Scientist: The target is a sensor of blue light using FAD, from Hyphomicrobiales, possibly a single domain of it: MIKQTCYVSLCQAGADGRVLSMFRDILTVSQRNNRANGLSGYLLFDRHYFAQVLEGDPRVVDATIARIKDDPRHRDIVLLGYRERRVRQFEGWAMGGAMIEAIHDREILLRRGLDSKGWQRKLDGEGLINLALDFAASRSTDI

The starting design is a 70-residue minibinder: SDDEQVDRGGFRRPSSEYRIEDLAEQLADNADGDPDEVARRIRYHAEHGYTPDELRRALARYEARRRAAQ

A model of the two together, with the target as the first chain:
């Protein structure tokens, strides 16, 4: 059995205000740590809010969420929930990622009934899973 | 138990009231007692789908609970 945990948080940019480089750094560090710890997941970012799913061994997921709560790049963390499953949904991604900024990214949100403002407020756990899978599918053709 | 909900995907989550209460606690704790920082974060979240009134009410409830626990 694996645990999926979902959350949203406020991005706290560094002094230089470079949110894109910070997003890439978070992805790089998360990918390394998740490979080492047997986790997978997906991270969405709209320049203001993160939304993330982490999946894997329940103890490792819980410990990783605790470390994220201490990460100064995440503020105002709100858990969307958790569930247990037999099968991973993000197995190909130690940590996948998508920036929500282009017009067709906003169309992905609209198909899920979400506006580009307030999308993070309206998410629940299943909603985040489905949205992340939609973005993952979109990005798998981005070459 | 009454404060826990399960969505259609089987996710266990706090009630909607708990989610706003959790955000209010995060705002208060992250502001480290600075009322100008709290106001700034309320304005920022209000630009992104929250209302100032819901956040202010949740903060007032959080502060009341904290005082009652002393």
């Amino acid at each position: 059995m694996i645990k999926q945990t979902c959350y949203v948080s406020l991005c706290q940019a560094g002094a230089d205000g470079r949110v894109l480089s910070m997003f890439r750094d978070i992805l790089t560090v998360s990918q390394r740590n998740n490979r080492a710890n047997g986790l997978s997941g997906y991270l969405l970012f709209d320049r203001h809010y993160f939304a993330q799913v982490l999946e894997g061994d329940p103890r490792v997921v819980d410990a990783t969420i605790a470390r994220i709560k201490d990460d100064p790049r995440h503020r105002d963390i709100v858990l969307l929930g958790y569930r247990e499953r037999r099968v991973r949904q993000f197995e190909g991604w130690a940590m996948g990622g998508a920036m929500i900024e282009a017009i067709h990214d906003r169309e992905i949100l609209l198909r899920r009934g979400l506006d580009s403002k307030g999308w993070q407020r309206k998410l629940d756990g299943e909603g985040l899973i489905n949205l992340a899978l939609d973005f993952a599918a979109s990005r798998s053709t981005d070459i | 138990s009454d404060d826990e909900q399960v969505d259609r995907g089987g996710f266990r989550r706090p009630s909607s009231e708990y989610r706003i209460e959790d955000l209010a606690e995060q705002l208060a704790d992250n502001a480290d007692g600075d009322p100008d920082e709290v106001a700034r974060r309320i304005r920022y979240h209000a630009e992104h789908g929250y209302t100032p009134d819901e956040l202010r009410r949740a903060l007032a409830r959080y502060e009341a609970r904290r005082r009652a626990a002393q």

Which part of the target are we looking at?

Colleague: A patch of strands, including Val78 through Arg83, bordered by the loop carrying Arg75, Asp76 and Ile77 and by helical residues such as Lys69, Arg121 and Glu126. All structures and binding effects here are computed, and none is measured. The starting design, our first baseline, cannot be placed reliably on the target.

Scientist: How would you describe the predicted impact of R8Y on binding?

Colleague: Negligible, most likely, so the baseline stays. Whether this binder loop position holds arginine or tyrosine, the placement is too uncertain to interpret contacts.

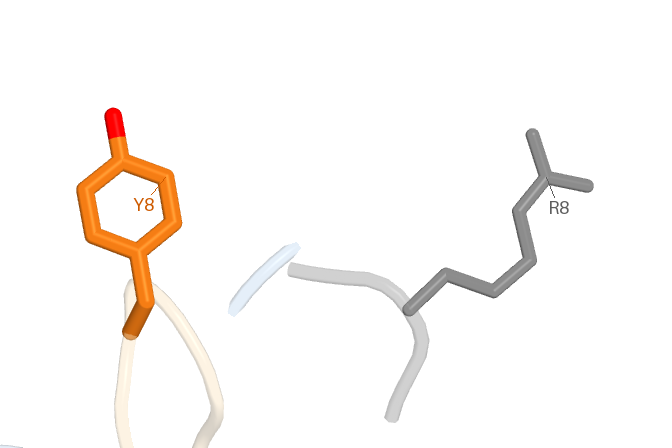
R8Y, with the old binder overlaid on the new pose and no target residue near enough to draw; close-ups show old side chains in gray, new ones in orange and target residues in blue. In every panel, a dashed line is a polar contact in that particular model; the description keeps to bonds found in a majority of the models.

Scientist: Would S16T be a step backward?

Colleague: No, a predicted step forward, and it becomes the baseline. The binder now has a credible pose, with Thr16, in its first helix, grazing the target's Arg121. Threonine adds a methyl group, but so faint a contact hardly explains the gain.

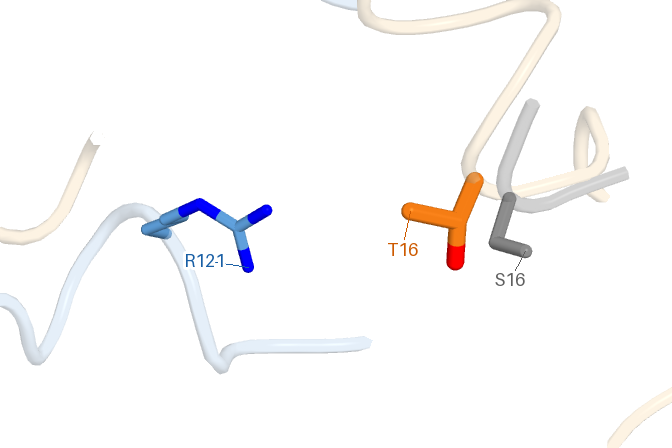
S16T with the target's Arg121.

Scientist: Is the variant with D7K and R13M a stronger binder?

Colleague: No, it is expected to bind about as well, and neither loop edit is kept. Lys7 removes the binder's Asp7 from beside the target's like-charged Asp124, but finds no lasting partner. Met13 rests against Asp124, where Arg13 only brushes that residue, Leu80 and Gly81.

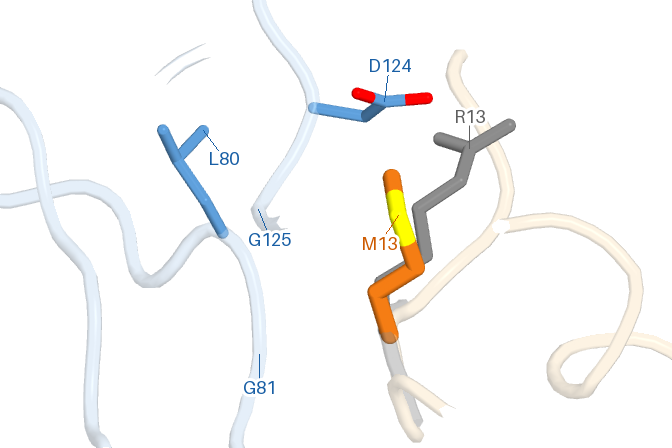
R13M with the target's Leu80, Gly81, Asp124 and Gly125.

Scientist: Is the L23K variant stronger or weaker than the baseline?

Colleague: Neither, it is predicted to be about on par, so Leu23 stays. That first-helix leucine lies against the target's Asp76 and Val78, while lysine merely skims Ile77. The binder repositions, and new contacts with the target's Leu80 and Tyr82 may offset the losses.

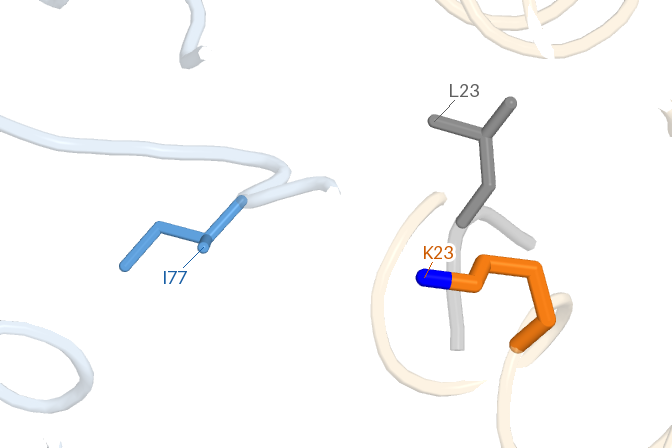
L23K with the target's Ile77, the old binder overlaid on the new pose.

Scientist: In which direction does E4D push binding?

Colleague: Nowhere, by prediction, and it is dropped. The binder's loop residue Glu4 only just reaches the target's Tyr82, and the shorter aspartate makes no consistent contact. There seems little to lose.

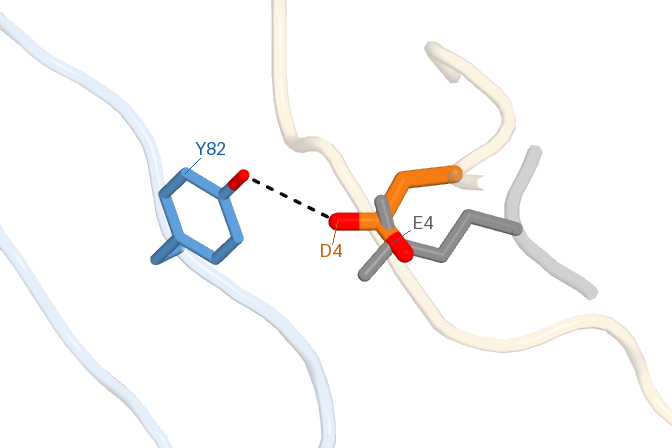
E4D with the target's Tyr82.

Scientist: Describe the change in predicted affinity from R19S with Q26M.

Colleague: It falls, and the baseline stands. In the binder's first helix, Arg19 leans on the target's Val78, and Gln26 hydrogen-bonds to the backbone of Asp76 and Ile77. Serine is much shorter than arginine, and methionine lacks glutamine's amide. The variant has no reliable pose, and either edit could be responsible.

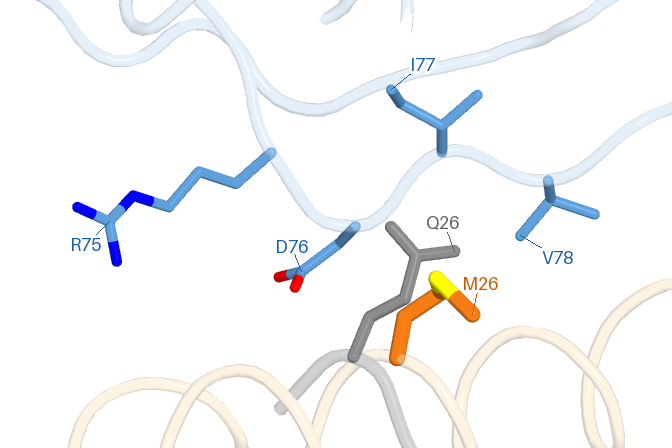
Q26M with the target's Arg75, Asp76, Ile77 and Val78.

Scientist: What impact do D22E and N30D have together?

Colleague: Probably a negligible one in the predictions, so neither is kept. In the first helix, position 22 trades faint contact with the target's Ile77 and Val78 for faint contact with Lys69. Asn30's hydrogen bond to the target's Asp76 gives way to a salt bridge from Asp30 to Arg75. That also puts a negative charge beside Asp76, so attraction and repulsion may cancel.

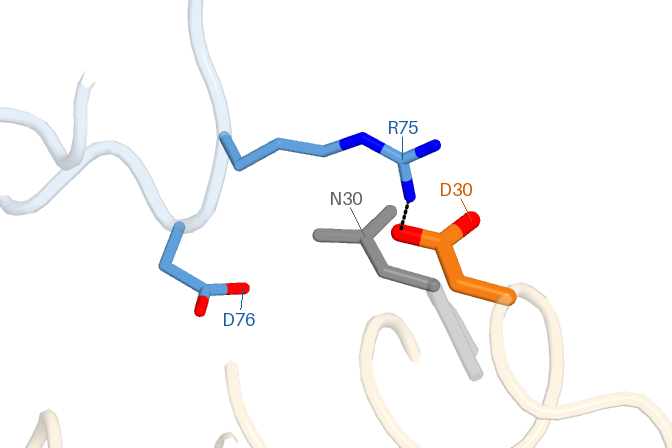
N30D with the target's Arg75 and Asp76.

Scientist: Would R12H with Q26F set the binder back?

Colleague: No, the prediction is more like standing still, and the baseline stays. Like arginine, the loop's His12 lies against the target's Tyr82 and bonds to it backbone to backbone. Phe26 still touches Asp76 but gives up glutamine's hydrogen bonds. The binder moves, and new contacts, including a salt bridge from its Arg8 to the target's Glu126, may compensate.

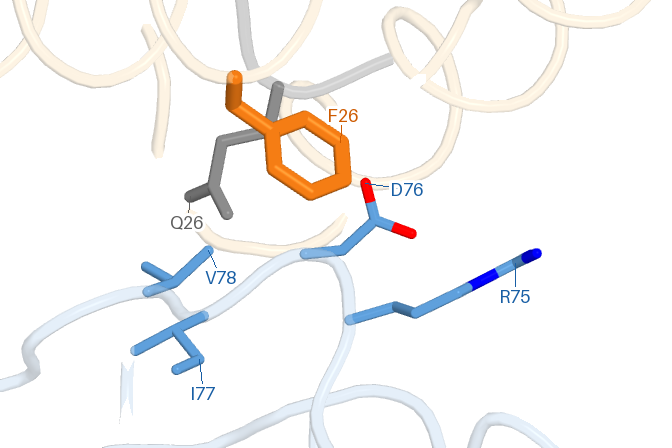
Q26F with the target's Arg75, Asp76, Ile77 and Val78.

Scientist: Do Y18H and R41M make a stronger binder?

Colleague: Yes, a far stronger one by prediction, and both enter the baseline. His18, in the first helix, grazes the target's Leu79, where tyrosine has no regular partner. In the second helix, Arg41 bonds to the target's Gln12 and Asp76 but sits near the positive Arg75, while neutral Met41 only brushes Arg75 and Asp76. The binder resettles, forming salt bridges from its Glu37 to Arg75 and its Asp22 to Lys69. Relieving repulsion may help, though neither edit is tested alone.

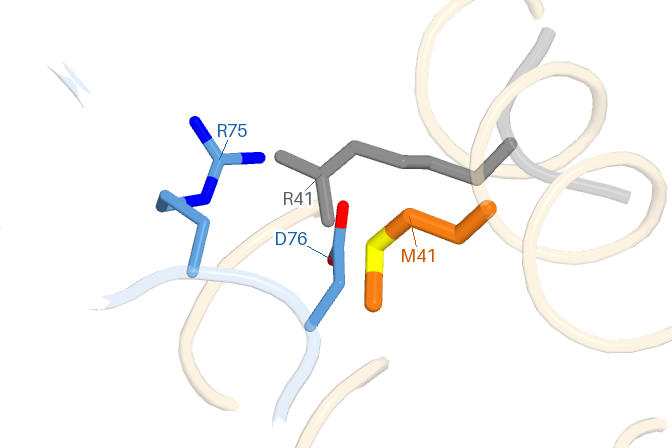
R41M with the target's Arg75 and Asp76, the old binder overlaid on the new pose.

Scientist: With S1M and N30Y, is binding stronger or weaker than the baseline's?

Colleague: Weaker, as modelled, so both are discarded. The binder's first residue stays clear of the target either way. Tyr30 keeps asparagine's contact with the target's Arg75 and adds a hydrogen bond to Gln12. But the binder moves, losing the salt bridges from its Asp22 to Lys69 and its Arg40 to Asp76, perhaps to accommodate the ring.

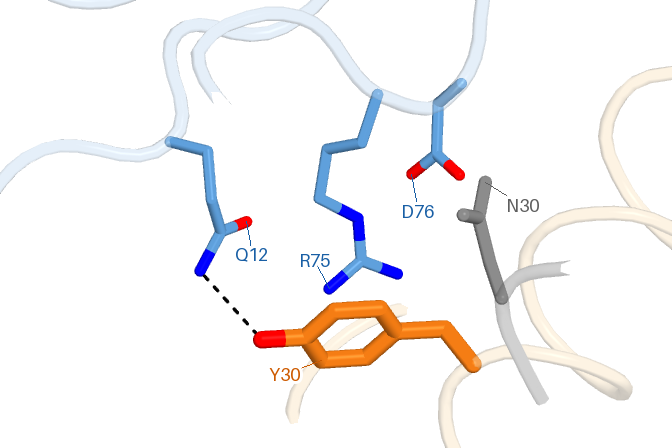
N30Y with the target's Gln12, Arg75 and Asp76.

Scientist: Which way does H45F push binding?

Colleague: Upward, in the prediction, giving a new baseline. His45, in the second helix, contacts only the target's Asp76, whereas phenylalanine also covers Ile77 and Val78. A larger, nonpolar ring plausibly suits those hydrophobic residues. The binder's Asn30 also gains a hydrogen bond to Asp76, though its Tyr50 leaves Val78.

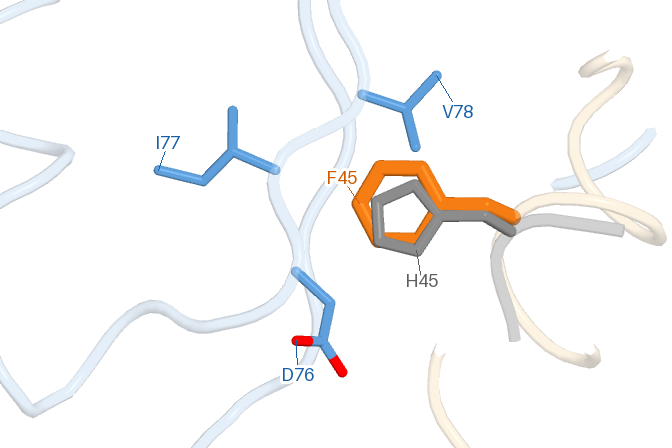
H45F with the target's Asp76, Ile77 and Val78.

Scientist: How does predicted affinity change with R12V and F45L?

Colleague: It falls, so the baseline stands. Val12 preserves the backbone bond and packing with the target's Tyr82, but Leu45 scarcely reaches Asp76 and Val78. The binder's Asn30 and Tyr44 also lose hydrogen bonds to Asp76. Losing the ring is the likelier cause, although the edits come together.

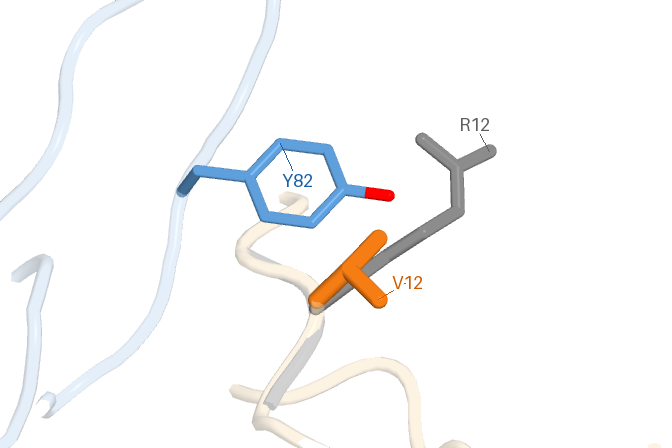
R12V with the target's Tyr82.

Scientist: How would you describe the impact of G9D with Y44F?

Colleague: Most likely negative for predicted binding, and neither is kept. The backbone of the binder's loop residue Gly9 hydrogen-bonds to the target's Arg83 and Glu126. Asp9 loses those bonds, and neighboring Arg8 loses its salt bridge to Asp124. In the second helix, Phe44 retains tyrosine's packing against the target's Leu10, Tyr49 and Asp76 and adds Val78, but has no hydroxyl to bond to Asp76's backbone. Either loss could matter.

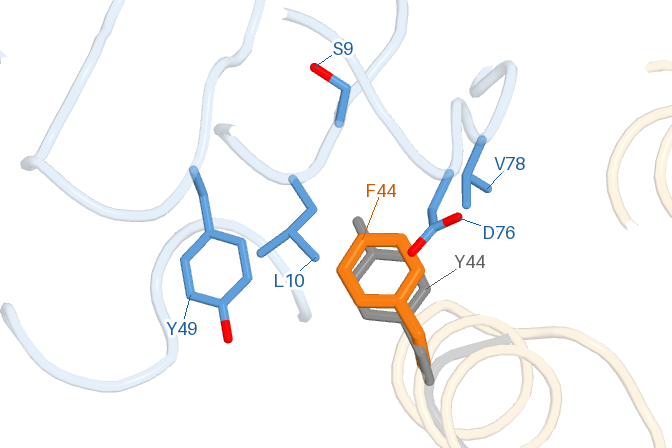
Y44F with the target's Ser9, Leu10, Tyr49, Asp76 and Val78.

Scientist: Would F45R be a step backward?

Colleague: Yes, predicted binding worsens, and Phe45 stays. Arginine forms a salt bridge with the target's Asp76 but leaves Ile77 and Val78, and the binder's Gln26 and Asn30 lose their hydrogen bonds to Asp76. Nonpolar coverage seems worth more here than a charge pair.

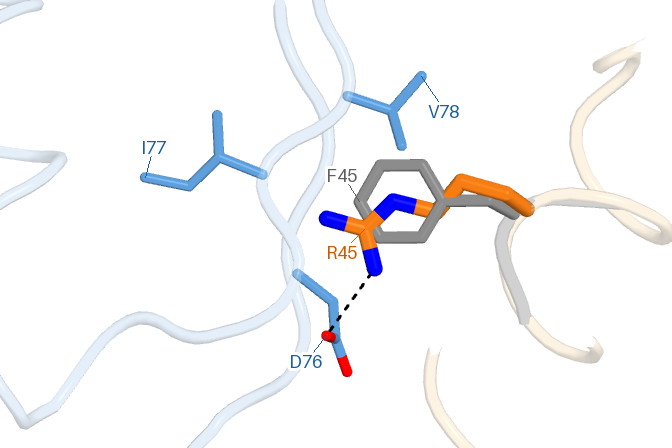
F45R with the target's Asp76, Ile77 and Val78.

Scientist: Is the F11K variant a stronger binder?

Colleague: No, it is predicted to be far weaker and is rejected. The binder's loop residue Phe11 nestles among the target's Cys6, Gly81, Tyr82, Arg83, Gly125, Glu126 and Ile129. With lysine, no dependable pose remains. The ring probably acts as an anchor that a flexible, charged chain cannot replace.

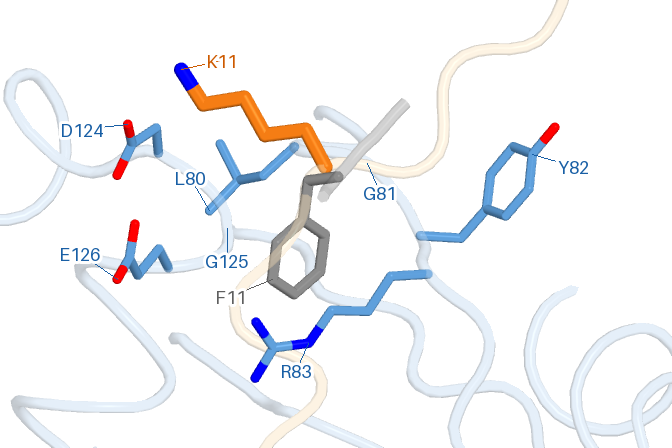
F11K with the target's Leu80 through Arg83 and Asp124 through Glu126, the variant overlaid on the earlier pose.

Scientist: Is the variant with G10L and F11Q stronger or weaker than the baseline?

Colleague: Much weaker, by prediction, so the baseline stays. Leu10, like glycine, only skims the target's Tyr82 and Arg83. Gln11 hydrogen-bonds to Tyr82's backbone but loses the ring's contacts with Cys6, Gly81, Glu126 and Ile129, and the binder's Arg8 and Gly9 lose contacts too. This fits a need for a hydrophobic anchor, though G10L may contribute.

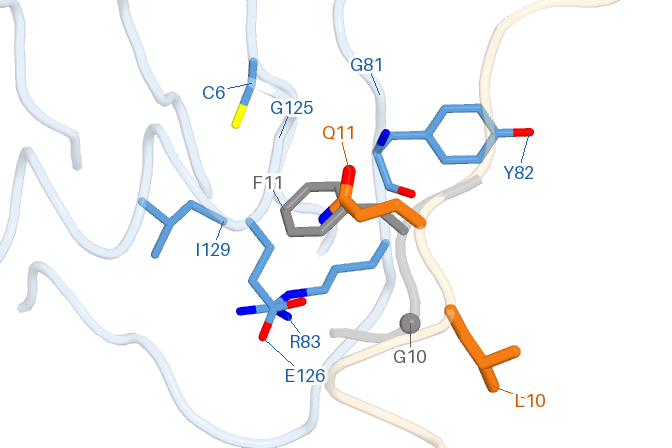
F11Q and G10L with the target's Cys6, Gly81, Tyr82, Arg83, Gly125, Glu126 and Ile129.

Scientist: In which direction do Q26Y and Y44K push binding?

Colleague: Sharply downward, as computed, and both are dropped. Tyr26 hydrogen-bonds to the target's Asp76 but loses glutamine's hold on Ile77. Lys44 still touches Asp76, yet gives up the bond to its backbone and the packing against Leu10 and Tyr49. A ring at 26 appears in an earlier variant without predicted cost, so Y44K is the likelier cause, though that was on another baseline.

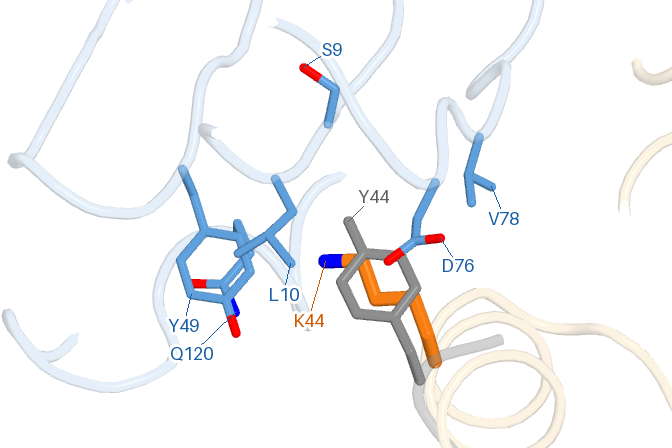
Y44K with the target's Ser9, Leu10, Tyr49, Asp76, Val78 and Gln120.

Scientist: Describe the change in predicted affinity from E37Y.

Colleague: It falls steeply, so Glu37 stays. This second-helix glutamate forms a salt bridge with the target's Arg75, while tyrosine offers only a hydrogen bond. The binder's Asn30 also loses its bond to Asp76. The negative charge seems important, perhaps partly because the binder's positive Arg40 sits near Arg75 in the baseline.

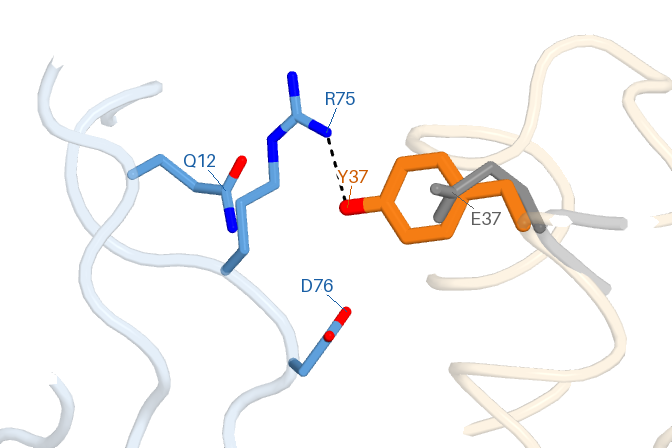
E37Y with the target's Gln12, Arg75 and Asp76.

Scientist: What is the predicted impact of Y44H?

Colleague: Negative, most likely, and Tyr44 stays. Histidine keeps the bond to the backbone of the target's Asp76 and the contact with Tyr49, but no longer reaches Leu10. The binder's His48 also loses its hydrogen bond to the target's Gln120. Tyrosine's reach appears to matter as well as its hydrogen bonding.

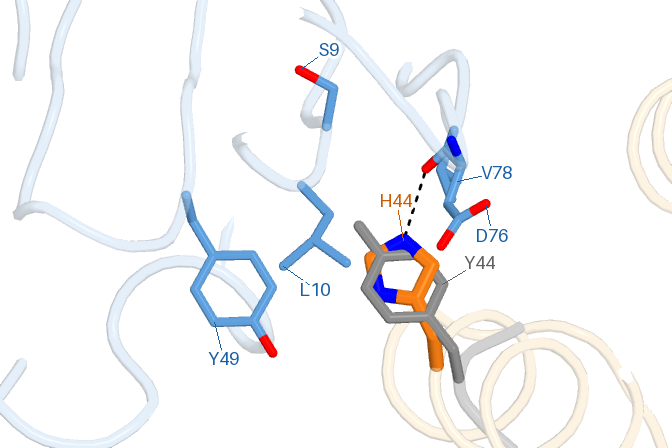
Y44H with the target's Ser9, Leu10, Tyr49, Asp76 and Val78.

Scientist: Which design is best overall?

Colleague: The one carrying S16T, Y18H, R41M and H45F, which has a confidently modelled interface and is predicted to bind far better than the start: SDDEQVDRGGFRRPSTEHRIEDLAEQLADNADGDPDEVARMIRYFAEHGYTPDELRRALARYEARRRAAQ

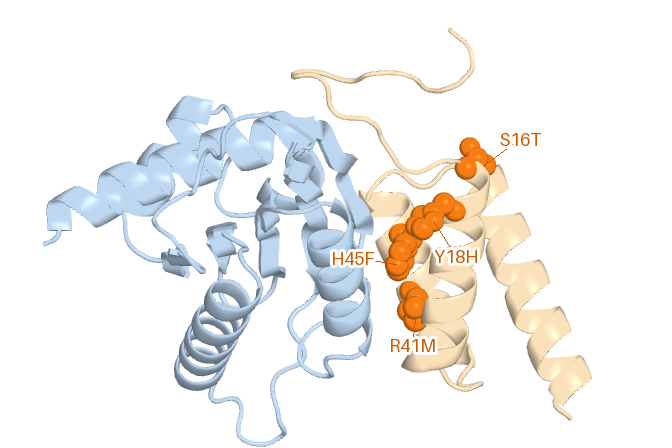
The final complex, with the target in pale blue, the binder in pale orange and side chains that differ from the start as orange spheres.

Scientist: So what does this target want from a binder?

Colleague: The predictions favor aromatic side chains at binder positions 11, 44 and 45. Phe11 sits among the target's Cys6, Tyr82 and Ile129. Tyr44 reaches Leu10 and Tyr49 while bonding to Asp76's backbone, and Phe45 covers Asp76 through Val78. They also favor a negative charge at 37, facing the target's Arg75.

Support comes from the binder's loop, where Gly9 and Arg12 make backbone hydrogen bonds and Arg8 pairs with the target's Asp124. In the helices, Gln26 and Asn30 hydrogen-bond to Asp76, and Asp22 pairs with Lys69. Threonine at 16 is favored for unclear reasons, and His18 and Met41 only as a pair.

The predictions argue against charged or smaller replacements for the aromatic residues, and against losing Glu37's charge. Here, a new hydrogen bond or salt bridge is not predicted to make up for lost ring packing.